Design review of a nanobody against a bacterial 4Fe-4S ferredoxin-type domain-containing protein

The target was a bacterial 4Fe-4S ferredoxin-type domain-containing protein, with this sequence: MDRSRRNFCLGAGAATIGAATVAAMPTAAAPGAAPLRRDGDPAHRWAMVVDVGKCVGCQACTVACIMENDVPENSFRTIVSTYEVTEQGKAGSYMLPRLCNHCEDPPCIPVCPTGATFQRRDGIVVVDNTVCVGCAYCVQACPYDARFINHETQTADKCTFCVHRVEAGLLPACVETCVGGARIFGDLNDPDSAVATLVREENPKVLKPEQGTQPRVFYLGLDPRFQGKVDGTPTLWRPSRETHTQAHAEKEHA

The starting nanobody, numbered sequentially along its chain, was: EVQLVESGGGLVQAGGSLRLSCAASGFTSDPSWSGWYRQAPGKQRVVVASIFDDGSTYYPDSVKGRFTISRDNAKNTVYLQMNSLKPEDTAVYYCAKIFPEGSGIKTHWGQGTQVTVSS

Predicted complex (target, then binder):
Amino acid sequence: MDRSRRNFCLGAGAATIGAATVAAMPTAAAPGAAPLRRDGDPAHRWAMVVDVGKCVGCQACTVACIMENDVPENSFRTIVSTYEVTEQGKAGSYMLPRLCNHCEDPPCIPVCPTGATFQRRDGIVVVDNTVCVGCAYCVQACPYDARFINHETQTADKCTFCVHRVEAGLLPACVETCVGGARIFGDLNDPDSAVATLVREENPKVLKPEQGTQPRVFYLGLDPRFQGKVDGTPTLWRPSRETHTQAHAEKEHA
Amino acid sequence: EVQLVESGGGLVQAGGSLRLSCAASGFTSDPSWSGWYRQAPGKQRVVVASIFDDGSTYYPDSVKGRFTISRDNAKNTVYLQMNSLKPEDTAVYYCAKIFPEGSGIKTHWGQGTQVTVSS
């Protein structure tokens, strides 16, 4: 018997043979079940606060997201962008954890020609990959570069706030793995939640506020020099004199 | 500026037919795709037909076989033929077109046209 027998336990025939106590496969056990527009409890308003000052750039959140969500090679639902800056003559590193902002007014929804991208009743933005045609209009519409075409499924893919974990009472994988406590997740409709308290008391910033998307990912310690920087090309940290002034176009004109 | 004007809505008996039209003006390039959406009171606006630049189409199961999207590029007009109408098809119907804008893309909407299907 070879390794392919591990997959045979999903066969209906094997599950229906034997003792009278053999139960039918649970209806909720189907992996990748298509999301429905009526999914989510409207009493909840899920959000994340990212404290940039607590992030050390370790990328544990990136790896945890890949493992939890089967993110394909060379694609990321979340990533930490690393910048080197000089401030008052001292070099330092700034880390910008990025993911889908699950916007209240998401530009990715109206551009979806099949309705595959939609907002759940709890505000989480999801993609039904059973009706997605892979046109990438949502990728072009997102100002945060938070979406990609999954090369294995040929459909749009993005952060889901790990809704499968959240509905089971767990934290998103990226939150749970963050040892620095830089990612705080919760329900804005719960006034006692950490996220509601932080949004109310710390007045956090959002990326690209001029876009009017109304993000539900908020940032503490967001340096104004990086507020508009959402490039989707992750790089490992490297020492550089002035990474922001070495624009490739300016060097080519010299 | 791009402007989209829907026409052809109205009151119709169940089982009847309507044809909606969407005339576009003020555009500087061809749209990436065009579509029809509908919004019933208290519900989300949802797509009911799309036509892509290669001429392929999409319909959700709720209208597949009853609704047909078509276009006339010479007239810059997109049509929705609605047959075998049901009371649950009652909604405001919106034309949508996707155009390049700067380095991105943007959806433009018409004003909407009311379709009412009586039983």

All structures and binding outcomes described here were computed rather than measured.

Round 1 made the binder changes S32E and I98R. The variant's predicted affinity was far lower than that of the starting design, which remained the current lead. S32 in CDR1 had rested against target Y137 and formed a backbone hydrogen bond with it, while I98 in CDR3 had touched target V111. The variant could not be placed reliably. Long, charged side chains may have suited these largely hydrophobic neighbours poorly.

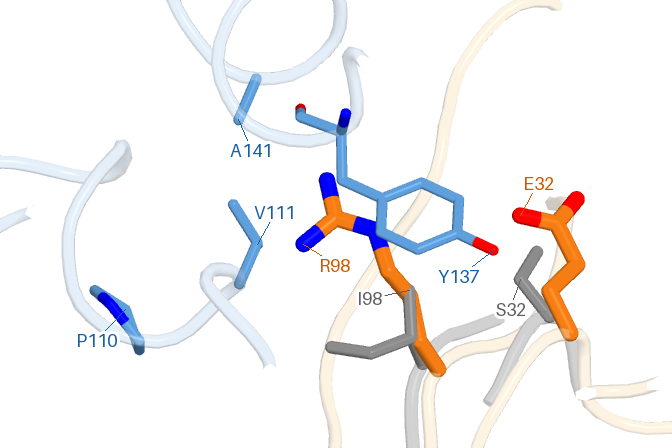
S32E and I98R laid onto the earlier pose, with old side chains gray, new ones orange, and target P110, V111, Y137 and A141 blue. Here and below, any dashes link polar atoms that lie close in one sampled model; a bond that most other predictions lack is treated as absent in the text.

Round 2 applied W33M and I105L, and binding was expected to stay about the same. W33 had hydrogen-bonded to the backbone of target V111 and covered target V111, C112, P113 and Y137, whereas methionine reached only P113 and Y137. L105 kept target Y137 and Q140 but gave up V111 and A141. Binder Y37 also lost its bond to target C112. A new contact between binder F52 and target Y137 may have partly compensated. Neither change was kept.

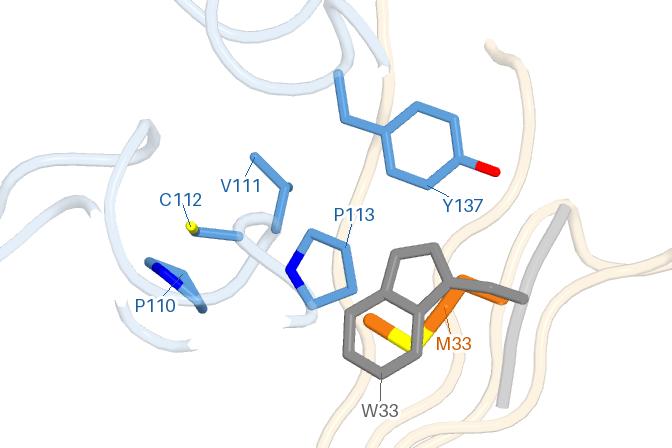
W33M beside target P110 to P113 and Y137.

Round 3 paired W33F with E101P. The modelled grip was about as tight as before, so the current lead stayed. Phenylalanine retained only target P113 and Y137, while proline grazed target Q140, where glutamate had found no lasting partner. Binder V47 and S50 stopped packing against target P113, and binder S32 traded packing for a hydrogen bond at target Y137. The contacts did not explain why these losses cost so little.

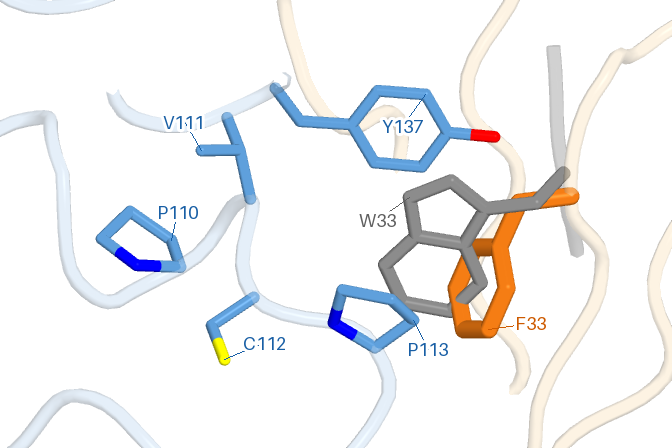
W33F beside target P110 to P113 and Y137.

Round 4 introduced I98V and T107V, which were predicted to leave the binder holding the target far less tightly, and the pair was dropped. I98 had met target V111, and T107 had lain against target P110 and hydrogen-bonded to its backbone. No dependable bound structure emerged. Valine resembles threonine in shape but lacks its hydroxyl, so losing that bond was a plausible cause.

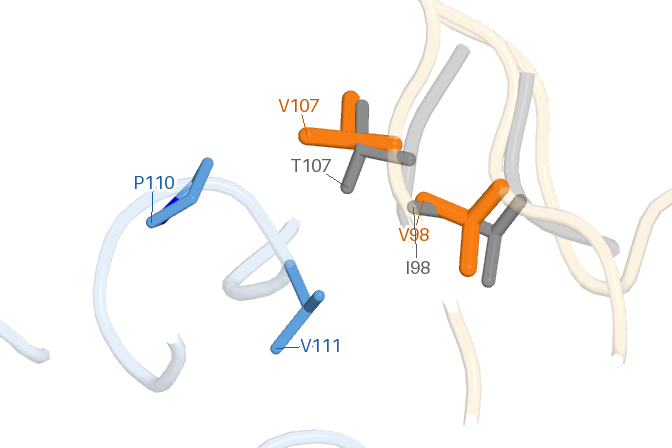
I98V and T107V near target P110 and V111.

Round 5 combined W33F, I98V and E101P. Computed affinity was higher, and this variant became the current lead. F33 touched target V111, P113 and Y137 without tryptophan's hydrogen bond, V98 preserved the contact with target V111, and P101 had no stable partner. Binder V47 lost target P113. Only I98V separated this design from round 3, so it earned the credit in this background, perhaps by letting F33 settle against V111. That also cast suspicion on T107V in round 4.

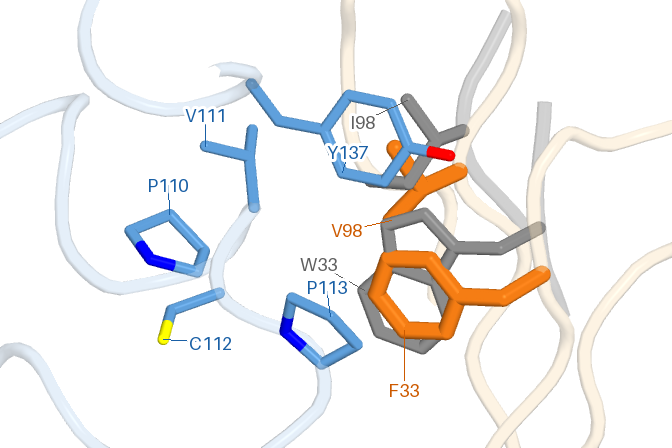
W33F and I98V with target P110 to P113 and Y137.

Round 6 applied F99S and G102S in CDR3. Binding was expected to strengthen, and both were carried forward. Neither position engaged the target consistently before or after, so the contacts offered no explanation. The serines may have altered the loop's preferred shape.

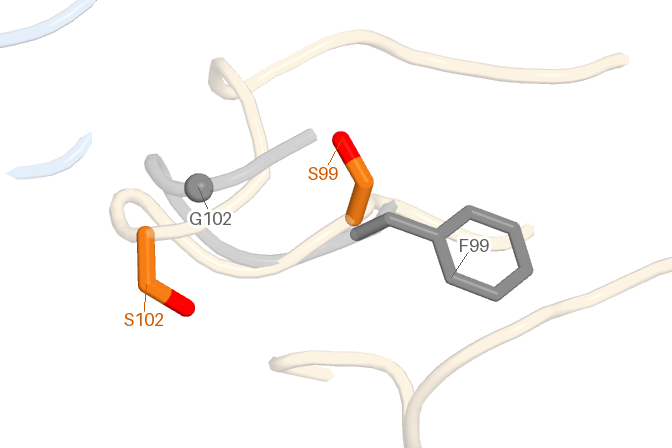
F99S and G102S, with no target residue close enough to be drawn.

Round 7 made Y58W and P101T. The predicted grip was tighter than before, making this the current lead. In the preceding design, Y58 in CDR2 had leaned on target T114 and hydrogen-bonded to its backbone, and P101 had reached target Q140. Tryptophan kept the packing without the bond, and threonine made no lasting contact. A broader ring over T114 or a less constrained CDR3 could have helped, but the two changes were not separated.

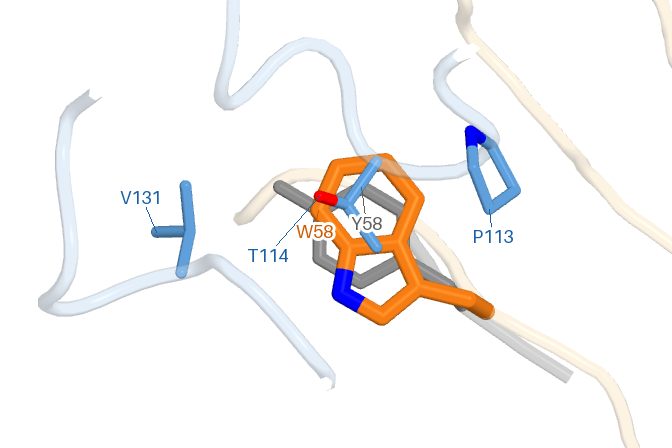
Y58W near target P113, T114 and V131.

Round 8 tried S32H and T101P, which left the binder far more weakly bound in the prediction and were discarded. Histidine lay against target Y137 as serine had, and proline restored the contact with target Q140. The contacts did not account for the drop. Proline had been tolerated in earlier leads, so any harm from it presumably depended on the surrounding sequence.

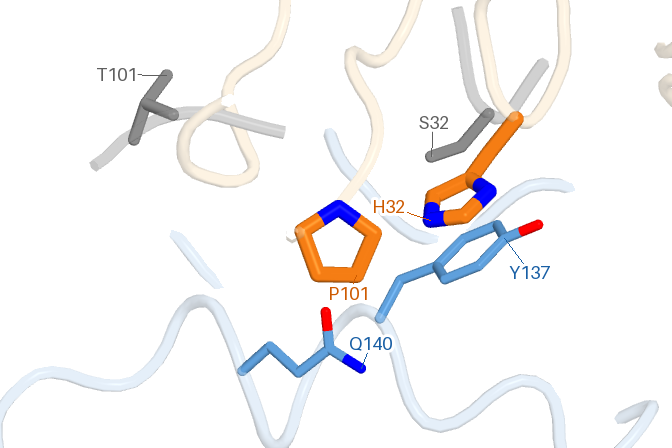
S32H and T101P beside target Y137 and Q140.

Round 9 paired D30G with T101P. Predicted affinity fell far below that of the current lead, which was retained. Binder position 30 had no regular target partner in either form. Proline only brushed target Q140, and binder S32 lost its contact with target Y137. Glycine may have loosened CDR1, although proline's share of the loss remained unknown.

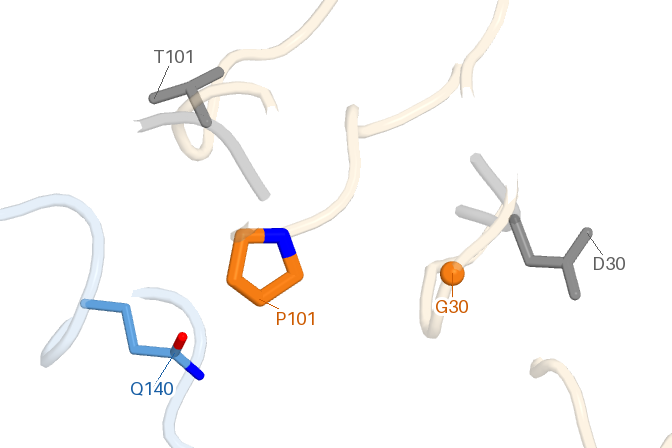
D30G and T101P with target Q140, the old binder laid onto the new pose.

Round 10 applied F33L and V98L. Binding was expected to weaken, and neither was adopted. L33 kept target P113 and Y137 but lost V111, while L98 held target V111 and extended to Y137. Leucine may have filled the space at 33 less well than a flat ring, or the larger residue at 98 may have crowded it.

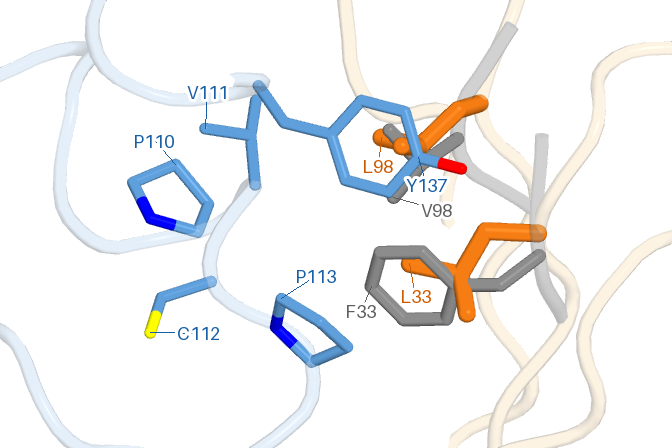
F33L and V98L against target P110 to P113 and Y137.

Round 11 combined S34I, T101P and T107N. The modelled grip was much looser, leaving the current lead in place. N107 lost both the hydrogen bond and the packing at target P110 and merely skimmed target V111, while position 34 still had no steady partner. P101 met target Y137, Q140 and A141, and binder V98, P100 and S102 gained contacts on that helical patch. However, binder S32 lost target Y137, binder V47 lost target P113, and binder Q44 lost its bond to target R37. The added helix contacts apparently could not offset these losses.

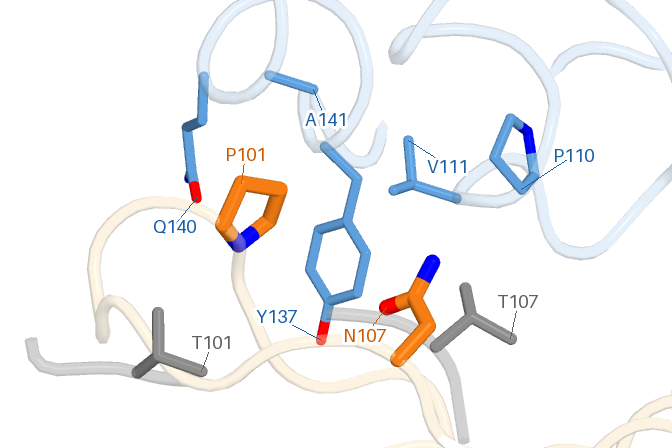
T101P and T107N with target P110, V111, Y137, Q140 and A141, the old binder laid onto the new pose.

Round 12 introduced W58F and I105V, which were predicted to leave binding less tight and were set aside. F58 still touched target T114, and V105 still reached target V111, Y137, Q140 and A141. Both side chains were smaller, so they may have covered the same partners less completely.

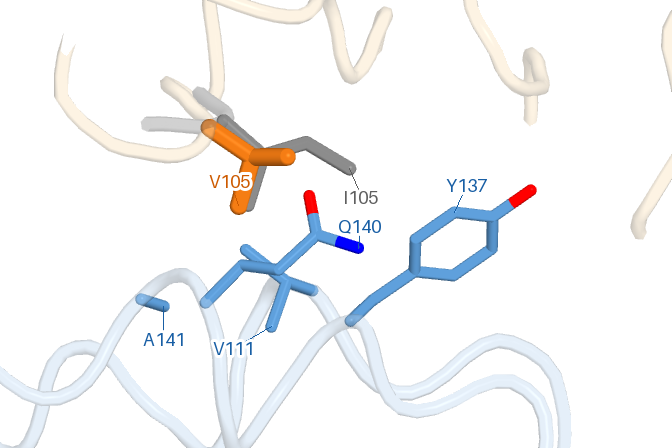
I105V among target V111, Y137, Q140 and A141.

Round 13 made S32Y and T107Q. Computed affinity was far lower, and the current lead stood. Tyrosine remained against target Y137. Glutamine stayed on target P110 but lost the hydrogen bond to its backbone, and the binder shifted on the target. The longer side chain at 107 may have misplaced its donor, or the bulk at 32 may have forced the move.

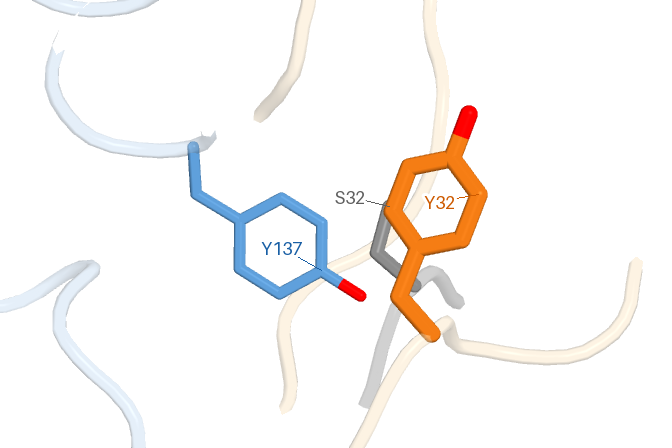
S32Y beside target Y137.

Round 14 applied F33I and F52M. Binding was expected to weaken greatly, and both were dropped. I33 lost target V111, while M52 preserved the contact with target P113. Elsewhere, binder Q44 and T107 lost their hydrogen bonds to target R37 and P110 respectively, and binder V47 left target P113. Removing two aromatic rings near P113 may have unsettled the wider interface.

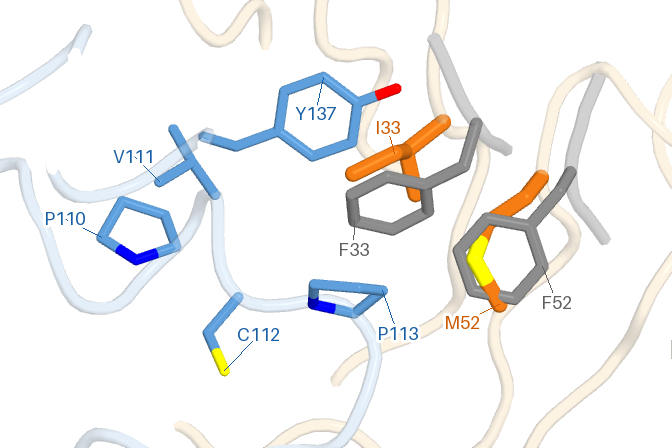
F33I and F52M around target P110 to P113 and Y137.

Round 15 paired S32M with F33I. The predicted grip was far looser, and the pair was not kept. M32 stayed against target Y137, and I33 again lost target V111. Binder Y37 gained a bond to the backbone of target C112 and binder F52 reached target V133, but binder Q44 lost its bond to target Q119. Either extra length at 32 or the branched shape at 33 could have spoiled the fit.

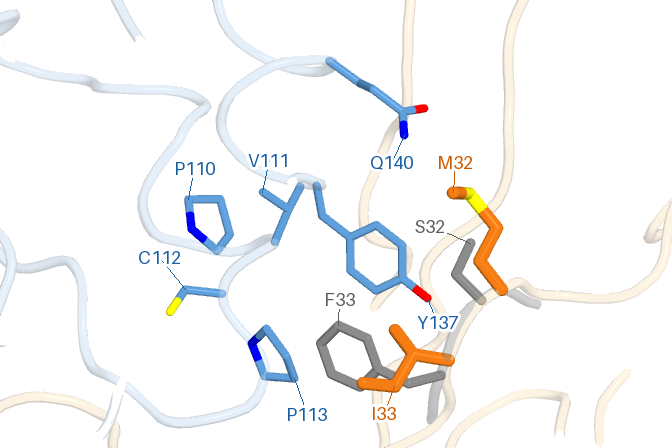
S32M and F33I with target P110 to P113, Y137 and Q140.

The best design came from round 7 and differed from the start by W33F, Y58W, I98V, F99S, E101T and G102S. It was predicted to bind far better than the start, with a confidently modelled interface.

Its sequence was: EVQLVESGGGLVQAGGSLRLSCAASGFTSDPSFSGWYRQAPGKQRVVVASIFDDGSTWYPDSVKGRFTISRDNAKNTVYLQMNSLKPEDTAVYYCAKVSPTSSGIKTHWGQGTQVTVSS

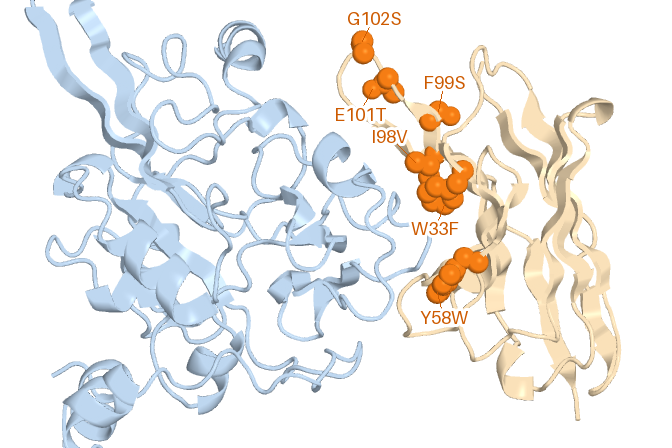
The whole final complex, with the target pale blue, the binder pale orange and the side chains that differ from the start as orange spheres.

Overall, the predictions favored hydrophobic cover over the target's P110 to T114 loop, together with hydrogen bonds to its backbone. Aromatic binder residues F33, F52, W58 and W109 supplied cover alongside the compact V47 and V98, while the hydroxyl-bearing Y37, S50 and T107 supplied the bonds. Binder I105 bridged target V111 and the helical patch of Y137, Q140 and A141, with the small binder S32 also against Y137. In the binder's framework, polar Q44 bonded to target R37 and Q119, and V46 lay against that same arginine.

The predictions also favored designs with small polar residues at binder positions 99, 101 and 102, although these made no lasting target contact. They disfavored every variant that enlarged S32 or replaced T107, as well as those that made F33 aliphatic, shrank W58 and I105 together, or returned T101 to proline. Those changes always came with others, so each is a risk to avoid rather than a proven cause.